# Mutating a minibinder against a TfoX N-terminal domain-containing protein

The target was a TfoX N-terminal domain-containing protein from the Bacteroidota/Chlorobiota group.

Target sequence: MAVSEDYITYLRDQLADLGEITGKKMFGGYGFFHEGKMFAMVGHGAFRLKVDDTNRQDFVDRGMEPFHSGGKKKGMPYWEVPVEVIEDRAELTRWARKSVAIAHSA

Starting binder sequence: HELTREEAFEYVIALEPENDEKKIRALIKFLKRELKEAKGDPEKLKEVKNDMRNLLEFAKKNPKIVKEVRELLKQ

Predicted starting complex, target first:
């Protein structure tokens, strides 16, 4: 697995206020799940959150872009989270809760 | 065009509830190649089978895809 175990442990600690989350190694990356719905992932060494129209502007304002550009429709891509948000537990939790809600509304 | 591992990860996280059969077929082709390359490498074989199980969860509403993935898991 190419993703750091120490980094995954750090991320899970930072996300602890979301309640119970689970994780899976998959296709060389790592997925974060809340009640069976994937809301976040680590791929290519970056932590990413699920995005739709309701939270996309927060990422755009920080100069972030989606992990991939494969779909013709903008579905629910995963966008890189800026390091200053990751390191601020309260802010990360606010961002992640939106992504959890997005994951469950699908 | 054959998927890289990075592209395969992108495909699996982009699977839609509408059963995106083209992406699933590309992932199956990728997994067949990975299974072939894992011959004689028990650690890589474990990774490939884990990836097959994850794909099975995503494709569970498509019975012919489920059957095909389960056949790969027997190898």

All structures and changes in binding described here came from computation, not experiment.

## 1. A8L + L27F

Binder A8 in helix 1 and L27 in helix 2 both rested against target F27. Incorporating A8L + L27F was predicted to reduce affinity, so the starting design remained the incumbent, the best so far. No reliable bound structure emerged, but two larger side chains may have crowded the space for the target's ring.

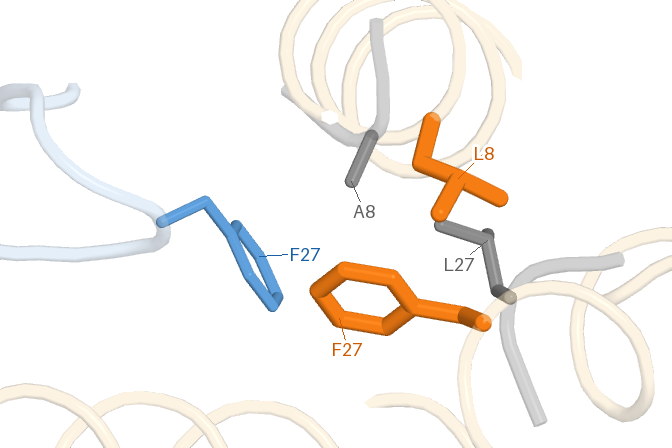
L27F and A8L beside target F27, with old side chains in gray, new ones in orange and target residues in blue. The close-ups each come from a single predicted structure, whose polar contacts are dashed; some don't hold up in repeat predictions, and the text doesn't count them.

## 2. L27K + F30V + L31Y

L27, F30 and L31 of binder helix 2 all touched target F27. Relative to the incumbent, mutating the three made the predicted interaction much weaker. The variant could not be placed with confidence. Adding a charge and a hydroxyl while shrinking position 30 plausibly spoiled a hydrophobic pocket.

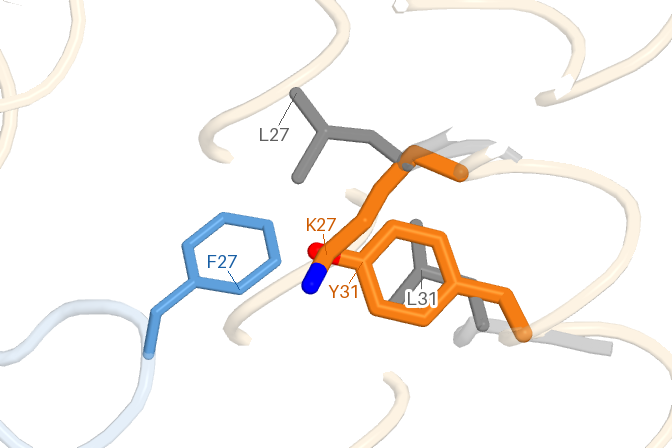
L27K and L31Y near target F27, with the variant overlaid on the earlier pose.

## 3. F9L + L31F

F9 in binder helix 1 lay against target M26, F27, G29, M41 and G43, while binder L31 met target F27. The F9L + L31F change seemed to hurt predicted binding. No trustworthy pose showed why, though leucine may have covered that broad patch less well than a flat ring.

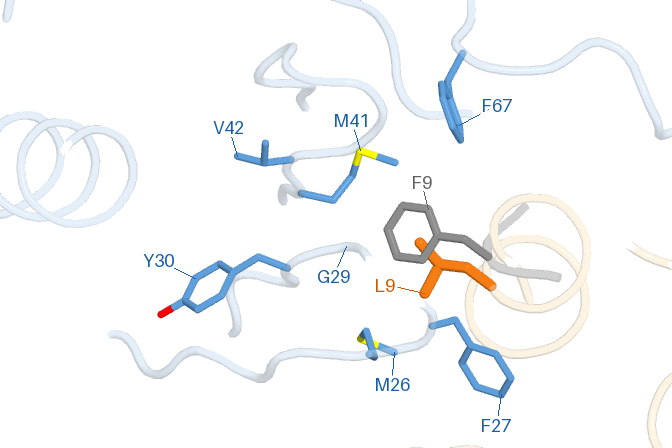
F9L overlaid on the earlier pose, near target M26, F27, G29 and M41.

## 4. E6L + L27M + D51L

Binder E6 in helix 1 touched target H44, and binder L27 touched target F27. D51 in helix 3 also leaned on target F27 and hydrogen-bonded to its backbone. This set of mutations fell far short of the incumbent in predicted binding. Its placement was uncertain, but a leucine side chain could not have supplied aspartate's hydrogen bond.

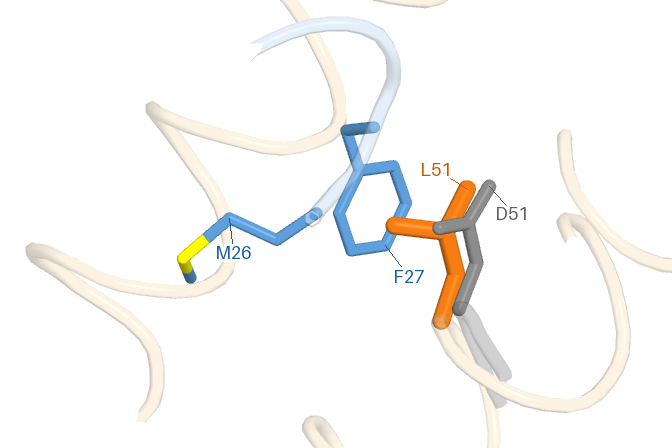
D51L overlaid on the earlier pose, beside target M26 and F27.

## 5. V12A + I13V + P17Q

Along binder helix 1, V12 touched target F27, I13 touched target M38, F67 and Y78, and P17 had no consistent partner. The computed verdict was strongly stabilizing for binding, and the variant became the incumbent.

A12 still met target F27, V13 kept target M38 and Y78, and Q17 hydrogen-bonded to target K50. Binder E16 gained a salt bridge to target K24 and contact with target F33, while binder R5 and A8 drew away from target F27. Smaller side chains and the removal of a helix-disrupting proline may have seated the helix better, although no single mutation could be credited.

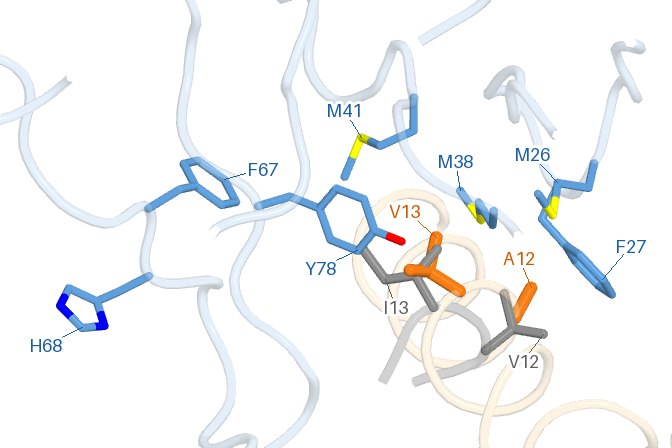
I13V and V12A with target F27, M38, F67 and Y78.

## 6. E10M + A12L + E16Q

In binder helix 1, E10 hydrogen-bonded to target H44 and S69, and A12 touched target F27. E16 paired with target K24 and lay against target F33 and M38. With these mutations, predicted affinity fell sharply.

M10 traded the hydrogen bonds for target M41, F67 and M76, L12 reached target M26 and F27, and Q16 retained only target M38. Binder Q17 also lost its bond to target K50. The added nonpolar contact apparently could not repay the lost polar interactions.

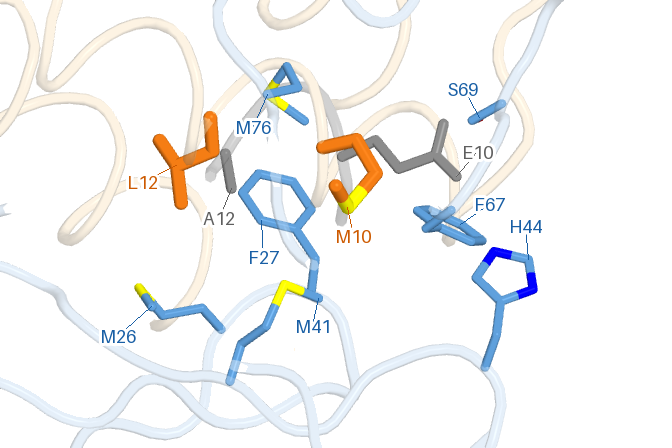
E10M and A12L among target M26, F27, H44, F67 and S69.

## 7. R5N + E7D

Early in binder helix 1, R5 only grazed target F27, and E7 made no lasting contact. Incorporating R5N + E7D was predicted to reduce affinity greatly. N5 settled against target F27 and D7 brushed target H44, but the binder shifted, separating A12 from target F27 and V13 from target Y78. These peripheral positions may have helped to orient the helix.

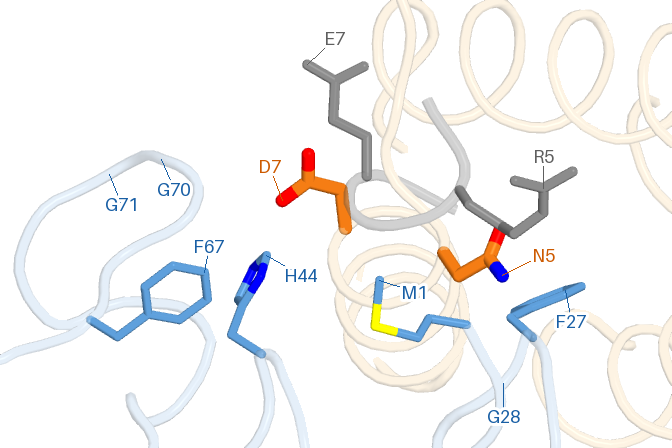
R5N and E7D with target F27, G28 and H44.

## 8. E6Y + D51L

Binder E6 sat against target H44, and binder D51 held the backbone of target F27. Relative to the incumbent, E6Y + D51L made the modelled interaction far weaker. Y6 still touched target H44, and L51 met target K25, M26 and F27 without the hydrogen bond. The binder moved, and its F9 and A12 left target F27, suggesting that the bond had served as an anchor.

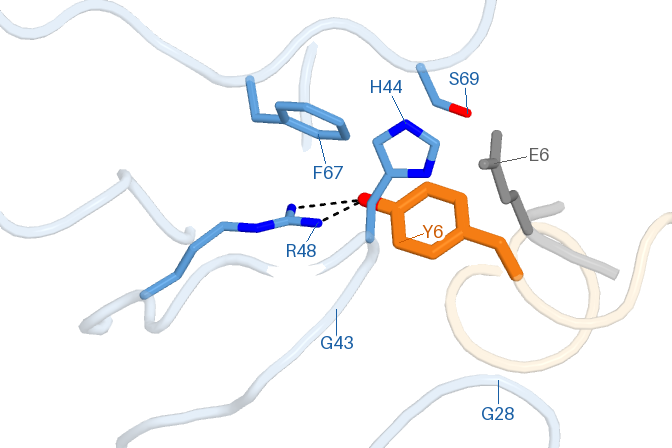
E6Y near target G43, H44 and F67.

## 9. K23T + N54V

K23 in binder helix 2 had no regular partner, while N54 in helix 3 touched target K24 and bonded to the backbone of target K25. The K23T + N54V change seemed to help predicted binding, and both mutations were carried forward.

T23 hydrogen-bonded to target K72, and V54 covered target M26 and F27. Binder F58 gained target M26, and binder E16 exchanged target K24 and F33 for a backbone bond to target M38. The benefit could have come from extending the hydrophobic surface, from removing a positive charge near a target lysine, or from both.

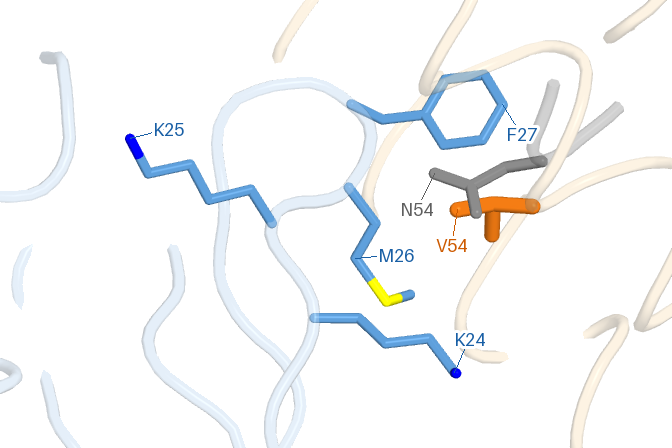
N54V alongside target K24, K25, M26 and F27.

## 10. N50F + F58Y

In binder helix 3, N50 hydrogen-bonded to the backbone of target K25, and F58 rested on target M26 and F33. This pair underperformed the incumbent by a wide predicted margin. F50 touched target K25 without bonding to it, Y58 left its nonpolar partners to bond with target K24, and binder V54 lost target M26. One new hydrogen bond was probably a poor exchange for a backbone anchor and hydrophobic packing.

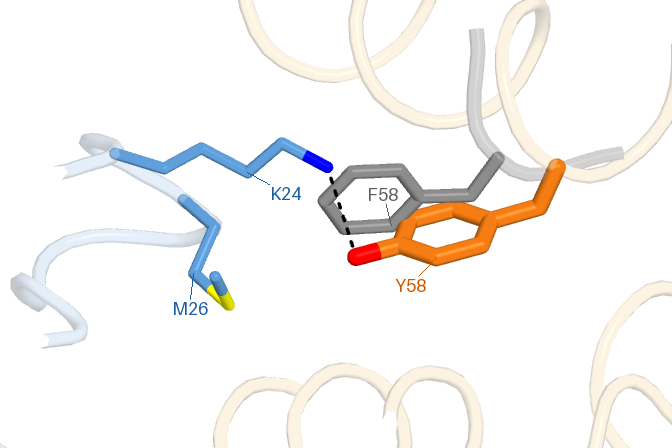
F58Y near target K24 and M26, with the old binder overlaid on the new pose.

## 11. E10A + I65A

Binder E10 now bonded to target H44 and touched target F67 and S69, whereas I65 in helix 4 had no stable target contact. The pair was computed to stabilize binding and became part of the incumbent.

A10 merely skimmed target S69 and M76, A65 stayed out of the interface, and binder E57 lost a salt bridge to target K24. The contacts did not explain the improvement.

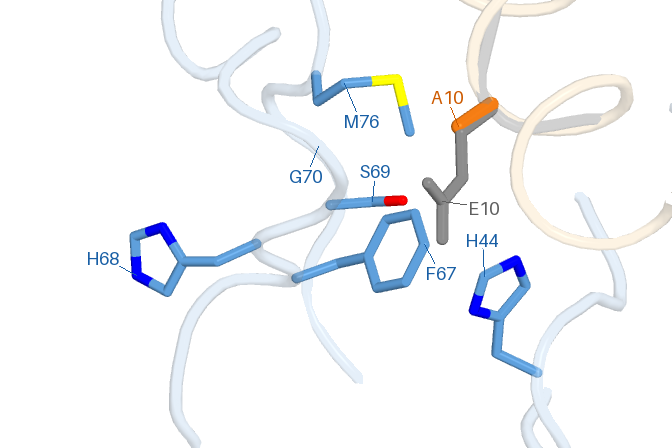
E10A with target H44, F67, S69 and M76.

## 12. E18L + F58N

E18, in a binder loop, brushed target K74, and binder F58 covered target M26 and F33. With E18L + F58N, expected affinity fell. L18 only grazed target G75, and N58 found no steady partner. Uncovering the hydrophobic patch was the likeliest cost.

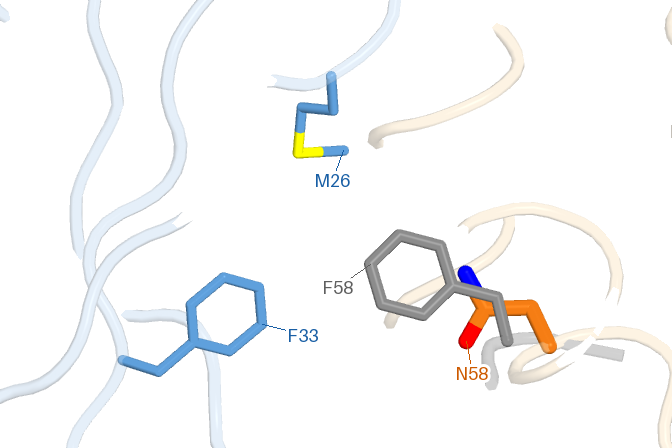
F58N beside target M26 and F33.

## 13. D51M + F58D

Binder D51 bonded to the backbone of target F27, and binder F58 lay on target M26 and F33. Incorporating D51M + F58D was expected to cut affinity severely. No dependable pose resulted, but helix 3 had presumably lost a hydrogen bond while presenting a charge to a nonpolar surface.

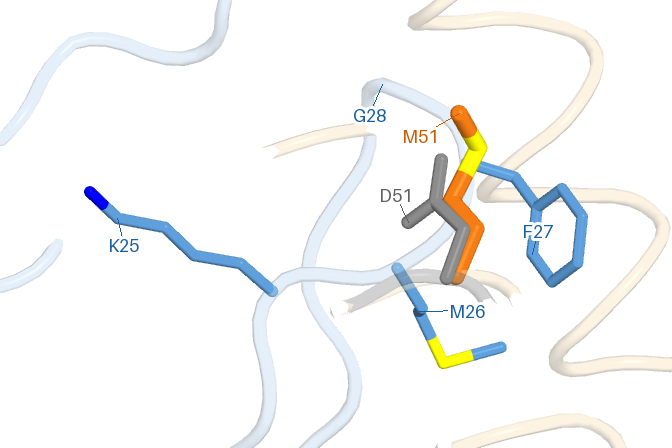
D51M overlaid on the earlier pose, beside target K25, M26, F27 and G28.

## 14. L31V + D51N + V54A

Binder L31, D51 and V54 all bordered target F27, with V54 also touching target M26. Relative to the incumbent, these mutations made the predicted interaction much weaker.

V31 and N51 kept their contacts, including the backbone bond, but A54 barely reached the target. Binder Q17 and N50 lost their bonds to target K50 and K25, respectively. The smaller side chains may have loosened the fit; preserving the bond at position 51 was not enough.

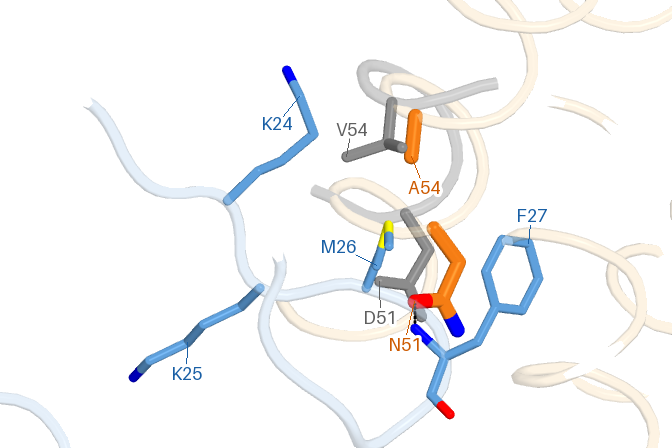
D51N and V54A with target K24, K25, M26 and F27.

## 15. A14D + F58M

A14 in binder helix 1 lightly touched target K72, G75 and M76, while binder F58 spanned target M26 and F33. The A14D + F58M change seemed to hurt modelled binding. D14 approached target K72 and K74 without forming a salt bridge, M58 kept only target M26, and binder V54 lost target F27. Flexible methionine was probably an incomplete substitute for the ring.

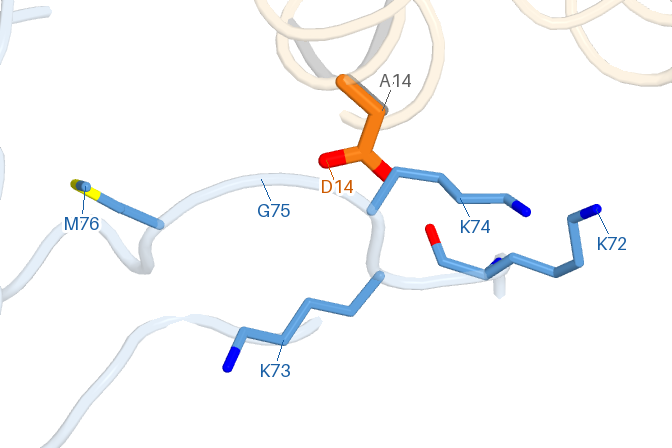
A14D near target K72, K74, G75 and M76.

## 16. Y11F + V13E + E57D

In binder helix 1, Y11 touched target K72, and V13 sat among target M38, M76 and Y78. E57 in helix 3 had no persistent contact. In predicted binding, this set trailed far behind the incumbent.

F11 lost its contact, E13 still faced target M38 and Y78, and D57 formed a salt bridge with target K24. Binder E16 came away from target M38. Placing a carboxylate in largely nonpolar surroundings at position 13 was probably costly.

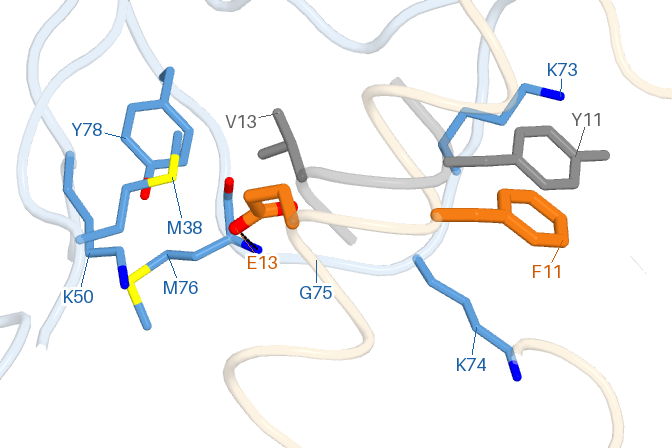
V13E and Y11F with target M38, M76 and Y78.

## 17. A10H + V13Y

Binder A10 skimmed target S69 and M76, and binder V13 nestled against target M38, M76 and Y78. The predicted verdict on this pair was strongly destabilizing.

H10 bonded to target S69, and Y13 reached the backbone of target M26, G29 and Y30. However, binder F9 lost target M26, F27 and G29. The tyrosine appeared to displace that phenylalanine, showing how new contacts can come at a neighbour's expense.

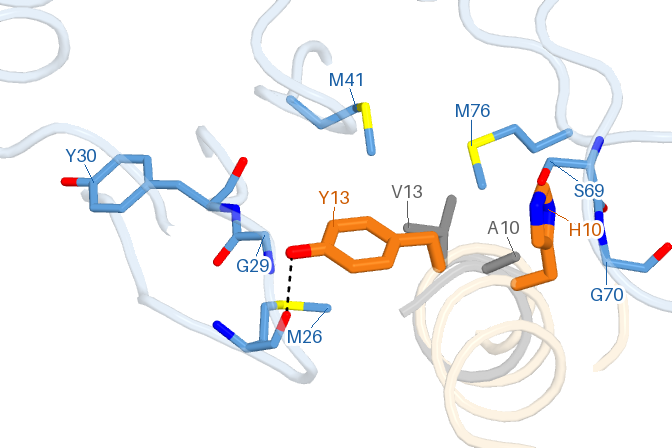
V13Y and A10H among target M26, G29, Y30, S69 and M76.

## 18. E16Q + E57D

Binder E16 touched target M38 and bonded to its backbone, while binder E57 lacked a steady partner. With E16Q + E57D, computed affinity fell. Q16 lay against target F33 and M38 without the hydrogen bond, and D57 paired with target K24. The backbone bond may have been worth more than the new salt bridge.

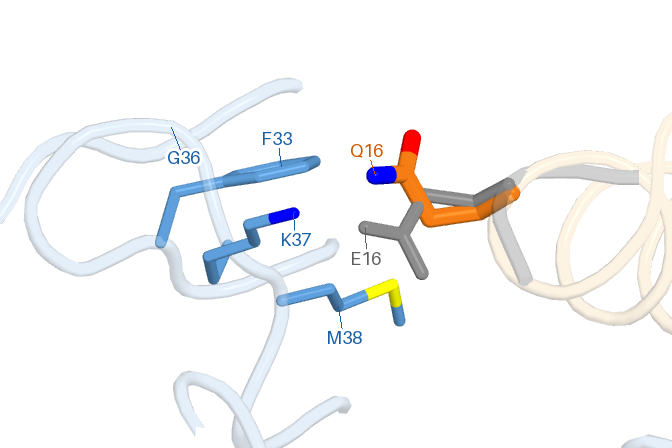
E16Q beside target F33, G36, K37 and M38.

## What the target wants from a binder

The best design was variant 11, carrying E10A + V12A + I13V + P17Q + K23T + N54V + I65A. It was predicted to bind far better than the start, with a confidently modelled interface.

Final binder sequence: HELTREEAFAYAVALEQENDEKTIRALIKFLKRELKEAKGDPEKLKEVKNDMRVLLEFAKKNPKAVKEVRELLKQ

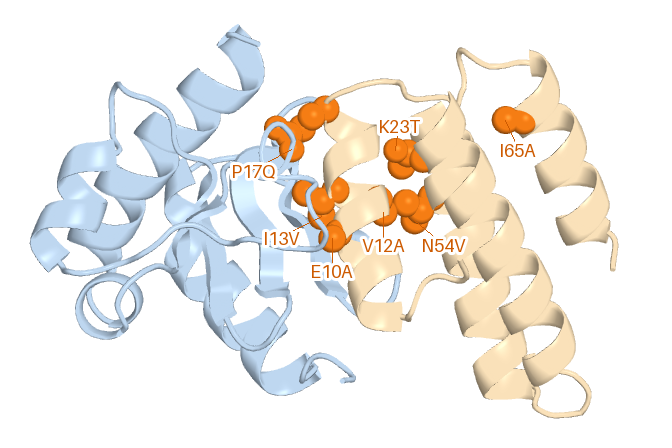
The final complex, with the target in pale blue, the binder in pale orange and the mutated side chains as orange spheres.

The predictions favored a hydrophobic enclosure for target F27, built from binder F9, A12, L27, F30, L31 and V54. They favored phenylalanine at binder position 9, spanning target M26 and M41, and at 58, covering target M26 and F33. Small residues suited binder positions 10, 12 and 13, with V13 fitting against target M38, M76 and Y78.

Around this core, they favored side chains that hydrogen-bond. Binder E16, N50 and D51 held the backbone of target M38, K25 and F27, respectively, while binder Q17 and T23 engaged target K50 and K72.

Because mutations came in groups, their individual effects remained inferences. The predictions nevertheless argued against bulk or charge at binder position 13, nonpolar replacements at 50 and 51, glutamine at 16, replacing F58, reshaping the helix 2 side of the pocket, and assuming that peripheral residues such as R5 and E7 were free to change.